Redesigning a minibinder for a tick prefoldin subunit

The target is probable prefoldin subunit 6 from Ixodidae: MEALRKTLMQEVEKYKALQKDFQKAYSLRHKLDTQLNENTVVKEELDLLGPDAGVYKLIGPVLVKQDHEEARENVDKRLEYISTELKRHDSLLGELEKKQDAQRDIIRKLEQQIQQSKTK

The starting binder is a 65-residue miniprotein: SEEVEKIIESAKEIIEEAVKKGKSVRYVFYLLLNLDDDEENDELLPVWQRAKKAIKKIIEEYAKQ

Computed backbone of the complex, before any changes:
Amino acid sequence: MEALRKTLMQEVEKYKALQKDFQKAYSLRHKLDTQLNENTVVKEELDLLGPDAGVYKLIGPVLVKQDHEEARENVDKRLEYISTELKRHDSLLGELEKKQDAQRDIIRKLEQQIQQSKTK
Amino acid sequence: SEEVEKIIESAKEIIEEAVKKGKSVRYVFYLLLNLDDDEENDELLPVWQRAKKAIKKIIEEYAKQ
């Protein structure tokens, strides 16, 4: 009885750690998605620029003028990076979800064993 | 906040100079976050979003004139 309860507590702590990892990965994925949307808008604006428009990057508290072509290249590289990272985080979230499901089954079986021990 | 006001002042200088010269008021203002530094991003992103909103209003005010 005591050994089963100690094991259950250990498996519950593993489940809590998986939940924490999932929440952390989900939060980062949300930040990446926000940045994808933001930089997509910037790229669309850069593609529509006429020769008279200005492009400025925030560096510290100051907006600094940028070359149009260099700005396009920088934004394109950032979009590619974000897209790659989103794919990686989607895979991680799926993996963590499967681990949580498996851990939940382990906990359920231990709870059943403890309950069967009480009826004896 | 002081950081938001500094960014707004930087944008005002750019916009007001362009208006004085009779130039277009179309601008792209952007931020590239260091995605490897979550603490810096958590500090910068809210500041940038507030500044961007205020700058958009400033541009709209000049467009009405």

All structures and binding outcomes described here are computed rather than measured.

Q: Is there any binding benefit from V25→P?

A: None, it is a predicted liability. Neither residue keeps a steady contact with the target from this binder loop. However, the neighbouring R26 loses its backbone hydrogen bond to target G54, and binder L33 and W48 lose contact with target Q35 and L63, respectively. Proline restricts the backbone and may misalign the loop as it enters the binder's strand.

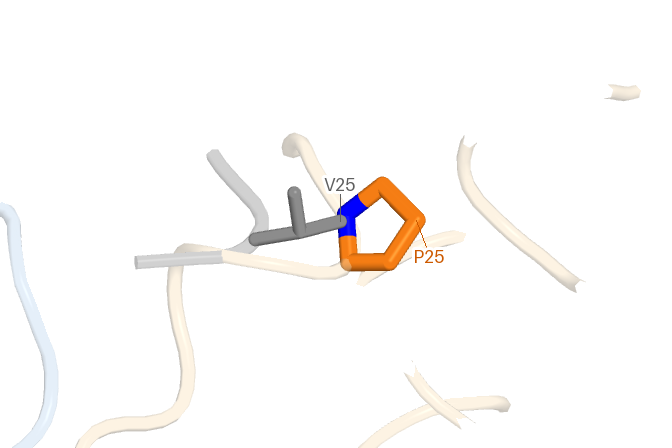
V25→P, with no target residue near enough to draw; close-ups show the old side chain in gray, the new in orange and target residues in blue. These views use one predicted model apiece and draw its polar contacts as dashes; only those that persist from model to model count as bonds in the text.

Q: Would the L31→F variant bind less well than the parent sequence, which is still the starting design?

A: Yes, less well in the prediction. Leucine and phenylalanine both rest against target L58 from the loop just past the binder's strand, so the contacts don't explain the drop. The rigid ring may simply fit less comfortably.

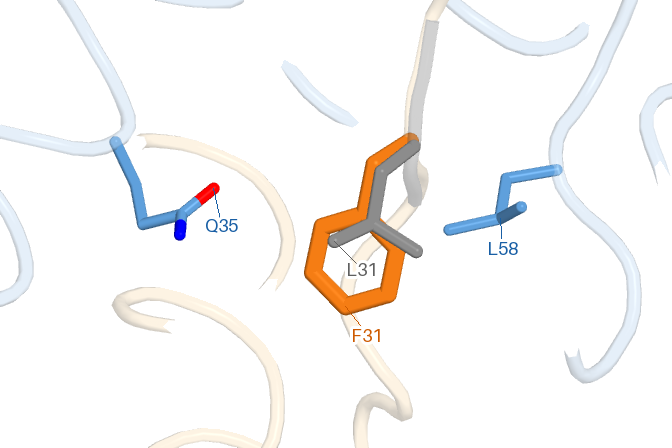
L31→F with target Q35 and L58.

Q: How does the L32→I variant fare against the parent sequence?

A: About equally, as modelled, and it is not kept. In this binder loop, both isomers lie against target K57 and R78. These charged residues have long hydrocarbon stems, which either shape can apparently cover.

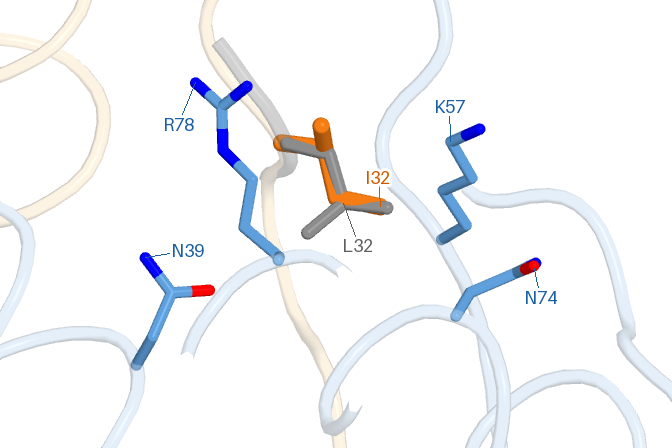
L32→I with target N39, K57, N74 and R78.

Q: How would you rate Y27→H as a modification to binding?

A: Beneficial, by the prediction, and this variant becomes the parent sequence. Just ahead of the binder's strand, tyrosine touches only target Y56. Histidine keeps that contact, adds target A53 and G54, and hydrogen-bonds to the G54 backbone. Binder S24 also gains a backbone hydrogen bond with target D52.

The compact polar ring probably seats this loop more closely. That seems to outweigh losses in the binder's first helix, where K6 and I7 leave target P61 and S10 loses its hydrogen bond to target L63.

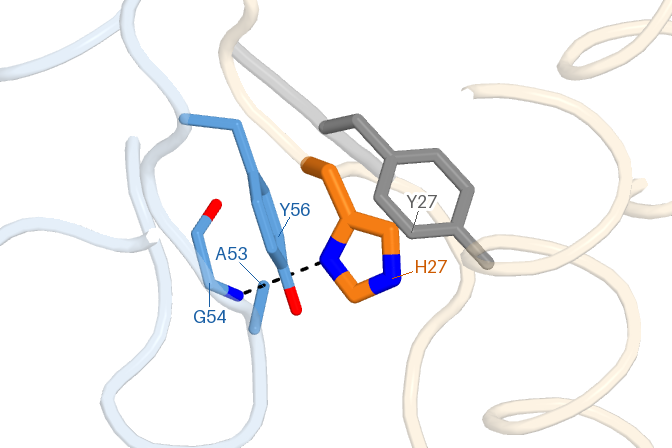
Y27→H with target A53, G54 and Y56.

Q: What do Y30→F and L31→A together do to the strength of the complex?

A: They are predicted to weaken it greatly. Binder Y30 pairs its backbone with target Y56 and L58, and packs among target V42, V55, Y56, K57, A71 and V75. F30 touches only target Y56 and L63, while A31 gives up leucine's packing on L58 and takes over the backbone pairing with Y56.

This suggests that the strand has slipped out of register. Binder K6 and S10 regain their earlier contacts, apparently to little effect, and neither substitution can be blamed individually.

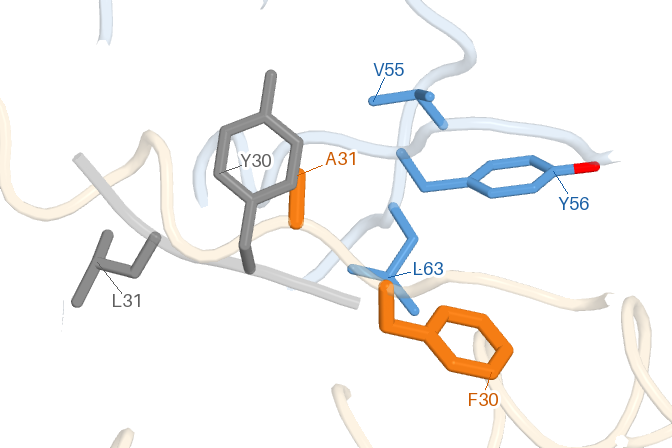
Y30→F and L31→A with target V55, Y56 and L63, the old binder laid onto the new pose.

Q: Is K23→R harmful or helpful?

A: Neither, the prediction suggests, so lysine stays. Binder K23 lies against target D52 from the loop ahead of the strand, whereas arginine only grazes it. The positive charge is preserved, and the closeness of this contact seems to matter little.

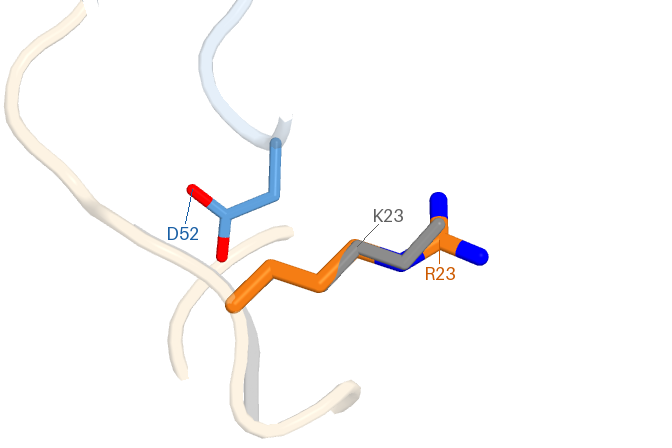
K23→R with target D52.

Q: Does L33→P bring any binding benefit?

A: No predicted benefit and no harm, and it is not adopted. Proline loses leucine's packing on target Q35 but keeps the loop's backbone hydrogen bond to target R78. Binder Y30 trades packing on target V55, Y56 and A71 for hydrogen bonds to N39 and R78, and binder V28 picks up target V55. These changes may roughly cancel.

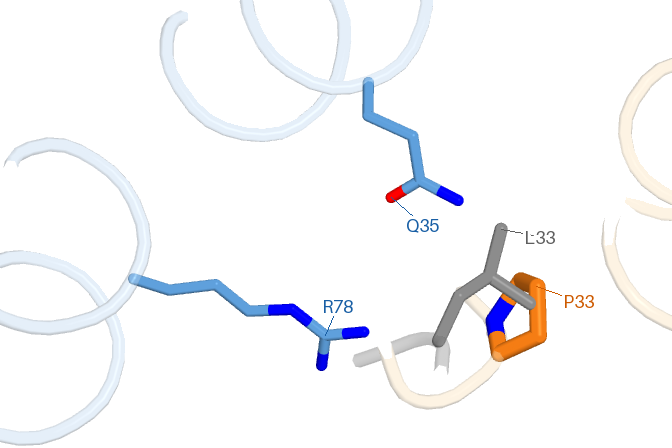
L33→P with target Q35 and R78.

Q: Would a variant with K23→R and H27→T bind less well than the parent sequence?

A: Yes, it is expected to. Threonine still touches target G54 and Y56, but lacks histidine's contact with A53 and its hydrogen bond to G54. Since K23→R alone changes little, losing histidine is the likelier cause. Here, though, binder R23 leaves target D52 and sits near the like charge of target K65, which may add to the cost.

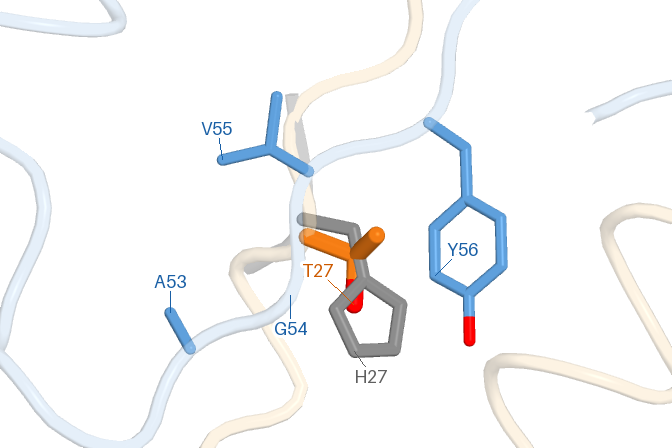
H27→T with target A53, G54, V55 and Y56.

Q: How does the variant with L32→Q and L33→P compare with the parent sequence?

A: It is predicted to fare about equally, and neither substitution is kept. Glutamine loses leucine's contact with target N74, but still lies along K57 and R78 and adds a hydrogen bond to K57. Binder P33 keeps the contacts with target Q35 and R78, while Y30 loses target A71. Position 32 seems to tolerate a polar tip when the side chain can still cover those stems.

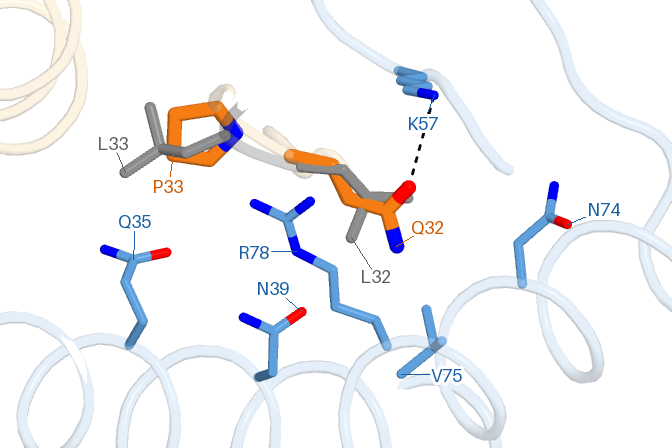
L32→Q and L33→P with target Q35, N39, K57, N74, V75 and R78.

Q: How would you rate R26→K combined with V28→G?

A: Very harmful, as computed. Binder R26 only brushes target L49 and A53, and lysine makes no lasting contact. In the strand, binder V28 packs against target E45 and L46 and pairs with the backbone of G54 and Y56. Glycine keeps only the G54 pairing, and binder Y30 loses target V75.

Valine favors strands and supplies a hydrophobic side chain, while glycine is flexible and has none to offer. That makes V28→G the likelier cause, though it is not tested alone.

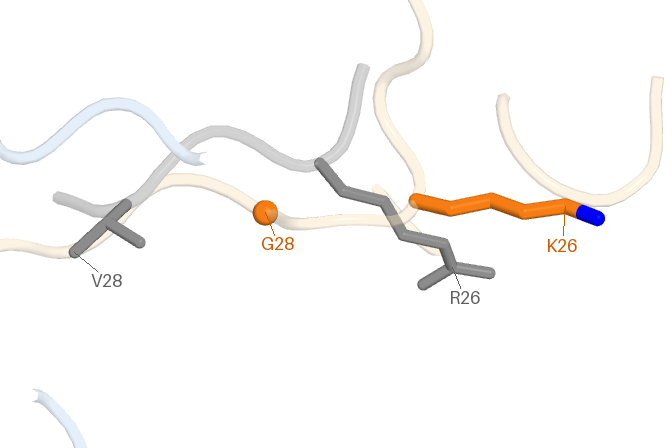
V28→G and R26→K, the old binder laid onto the new pose, with no target residue near enough to draw.

Q: What do R26→N and H27→K do to the strength of the complex?

A: They weaken it sharply in the prediction. The variant cannot be placed reliably on the target, so its contacts are unknown. It gives up the histidine that fits against target A53, G54 and Y56, along with arginine's light touch on L49 and A53. A flexible lysine may be a poor stand-in for the ring, but the two effects cannot be separated.

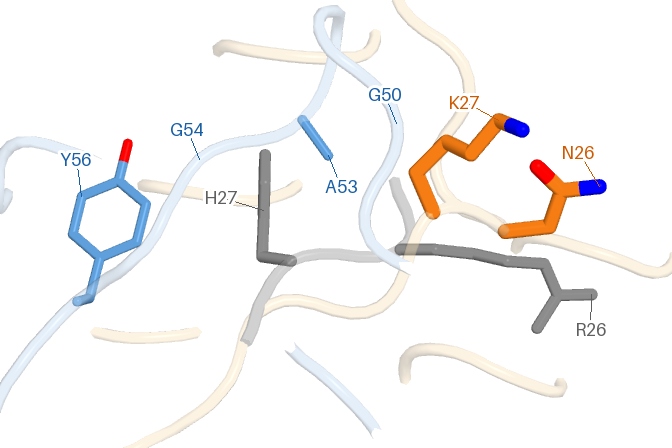
H27→K and R26→N with target G50, A53, G54 and Y56, the variant laid onto the earlier design's pose.

Q: Is W48→V harmful or helpful?

A: Harmful, with a large predicted drop. Tryptophan reaches from the binder's second helix to target L58, while valine makes no steady contact. It is probably too short to cover this hydrophobic spot, and may also leave a gap in the binder's own packing.

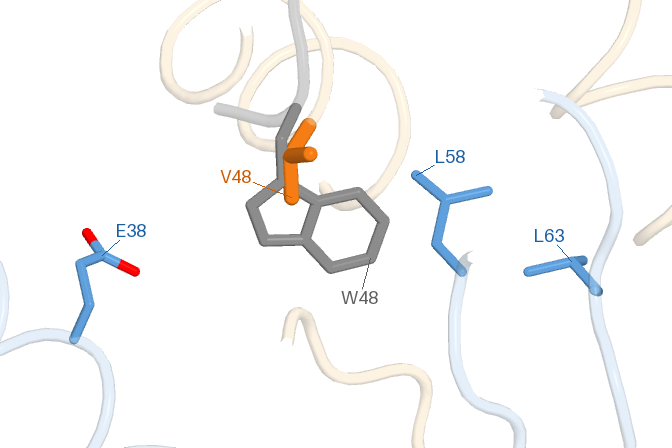
W48→V with target E38, L58 and L63.

Q: Is there any binding benefit from L32→F together with L45→E?

A: Yes, a predicted benefit, and both enter the parent sequence. Phenylalanine keeps leucine's contacts with target K57, N74 and R78 and also reaches V75, although binder Y30 loses target A71. In the binder's second helix, L45 only skims target Q35, and glutamate skims T34 and Q35.

The broad ring plausibly fills the space between the target's strand and helix more fully. Without either substitution tested alone, however, the credit belongs to the pair.

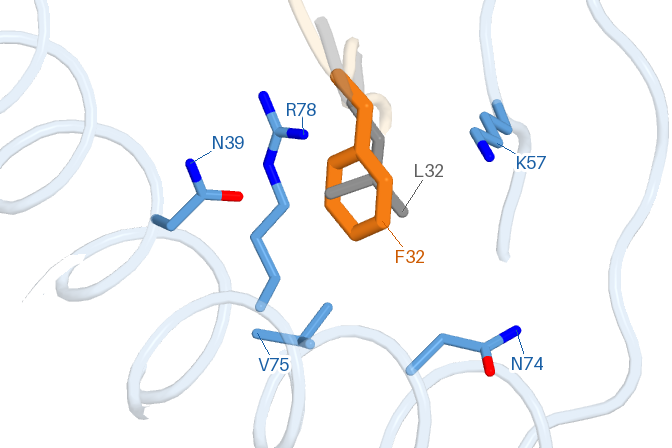
L32→F with target N39, K57, N74, V75 and R78.

Q: Would a variant with L33→P and N34→G bind less well than the new parent sequence?

A: Yes, less well as modelled. Binder position 33 loses its packing on target Q35 and its backbone hydrogen bond to R78. Both new residues merely graze R78, where N34 had no steady contact. The pose shifts: binder Y30 leaves target V55 and Y56 for N39, and binder L31 loses target L58. Proline was tolerated in the earlier parent sequence, which points toward the glycine or the combination.

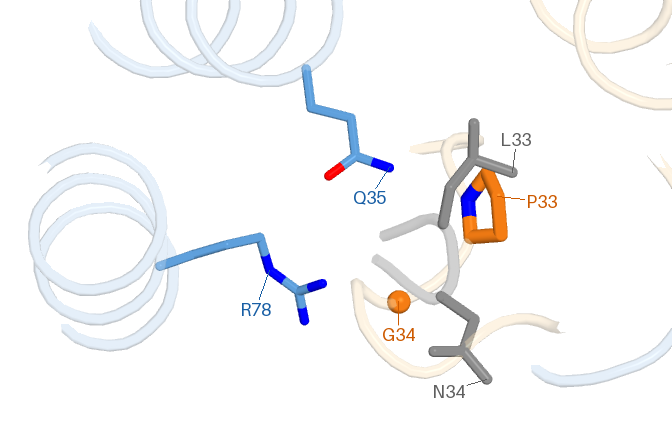
L33→P and N34→G with target Q35 and R78.

Q: How does N34→G alone fare against the parent sequence?

A: Far worse in the prediction, a larger drop than with proline beside it. The contacts don't account for this: binder N34 has no steady partner on the target, glycine lightly touches target Q35 and R78, and binder Y30 even regains target A71. Asparagine may help shape the binder's loop, which glycine would loosen and a neighbouring proline might partly stiffen again.

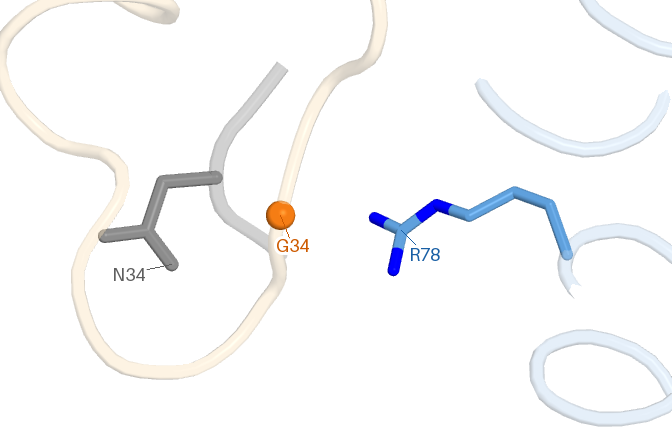
N34→G with target R78.

Q: How would you rate L31→D?

A: Very harmful to predicted binding. Leucine packs against target L58, whereas aspartate makes only glancing contact with L58 and R78. Binder L33 loses target Q35 and binder W48 loses a hydrogen bond to target E38, though Y30 regains target A71. A short, charged side chain probably suits this hydrophobic spot poorly. Given the phenylalanine result, shape seems to matter here too.

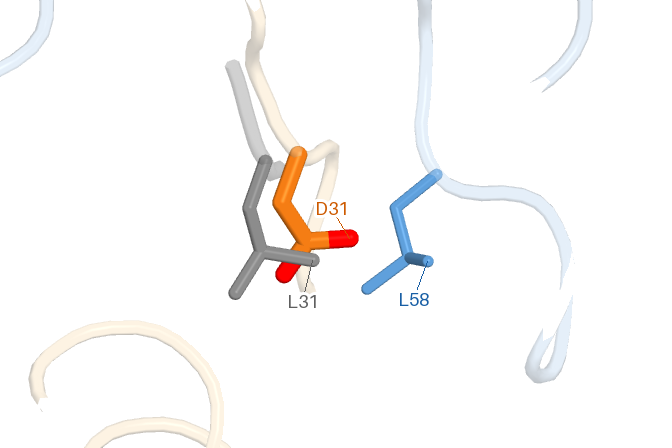
L31→D with target L58.

The best design overall carries Y27→H, L32→F and L45→E. It is predicted to bind far better than the starting design, with a confidently modelled interface.

Its sequence is: SEEVEKIIESAKEIIEEAVKKGKSVRHVFYLFLNLDDDEENDELEPVWQRAKKAIKKIIEEYAKQ

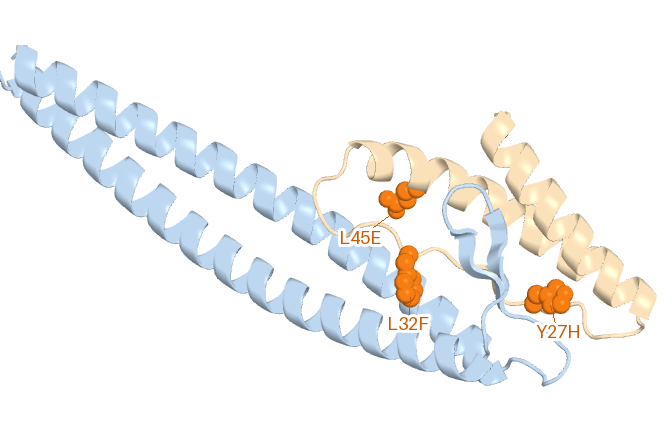
The final complex, with the target in pale blue, the binder in pale orange and side chains that differ from the start as orange spheres.

For this target, the predictions favor a binder strand that pairs with the backbone of target G54, Y56 and L58. Binder V28 supplies a hydrophobic side chain against target E45 and L46, and Y30 an aromatic one against V42, V55 and K57. Ahead of the strand, histidine is preferred at binder position 27, where its small ring can both pack and hydrogen-bond at target G54.

Target L58 favors hydrophobic cover from binder L31 and the bulky W48. Binder position 32 is more permissive, needing perhaps only enough side chain to lie along target K57 and R78; the best variant has phenylalanine there, together with E45.

Other contacts in the final model go untested. Binder I14 and F29 cover target Y56 and L63, binder L35 lies against target Y81 and I82, and binder D42 and K52 form salt bridges with target K31 and E38, respectively.

In the binder, the predictions argue against proline at 25, aspartate or phenylalanine at 31, glycine at 34 and a small side chain at 48. Replacing H27, V28 or Y30 also looks risky, although those losses come from paired substitutions. Even loop residues with no steady target contact, such as V25 and N34, can matter to predicted binding.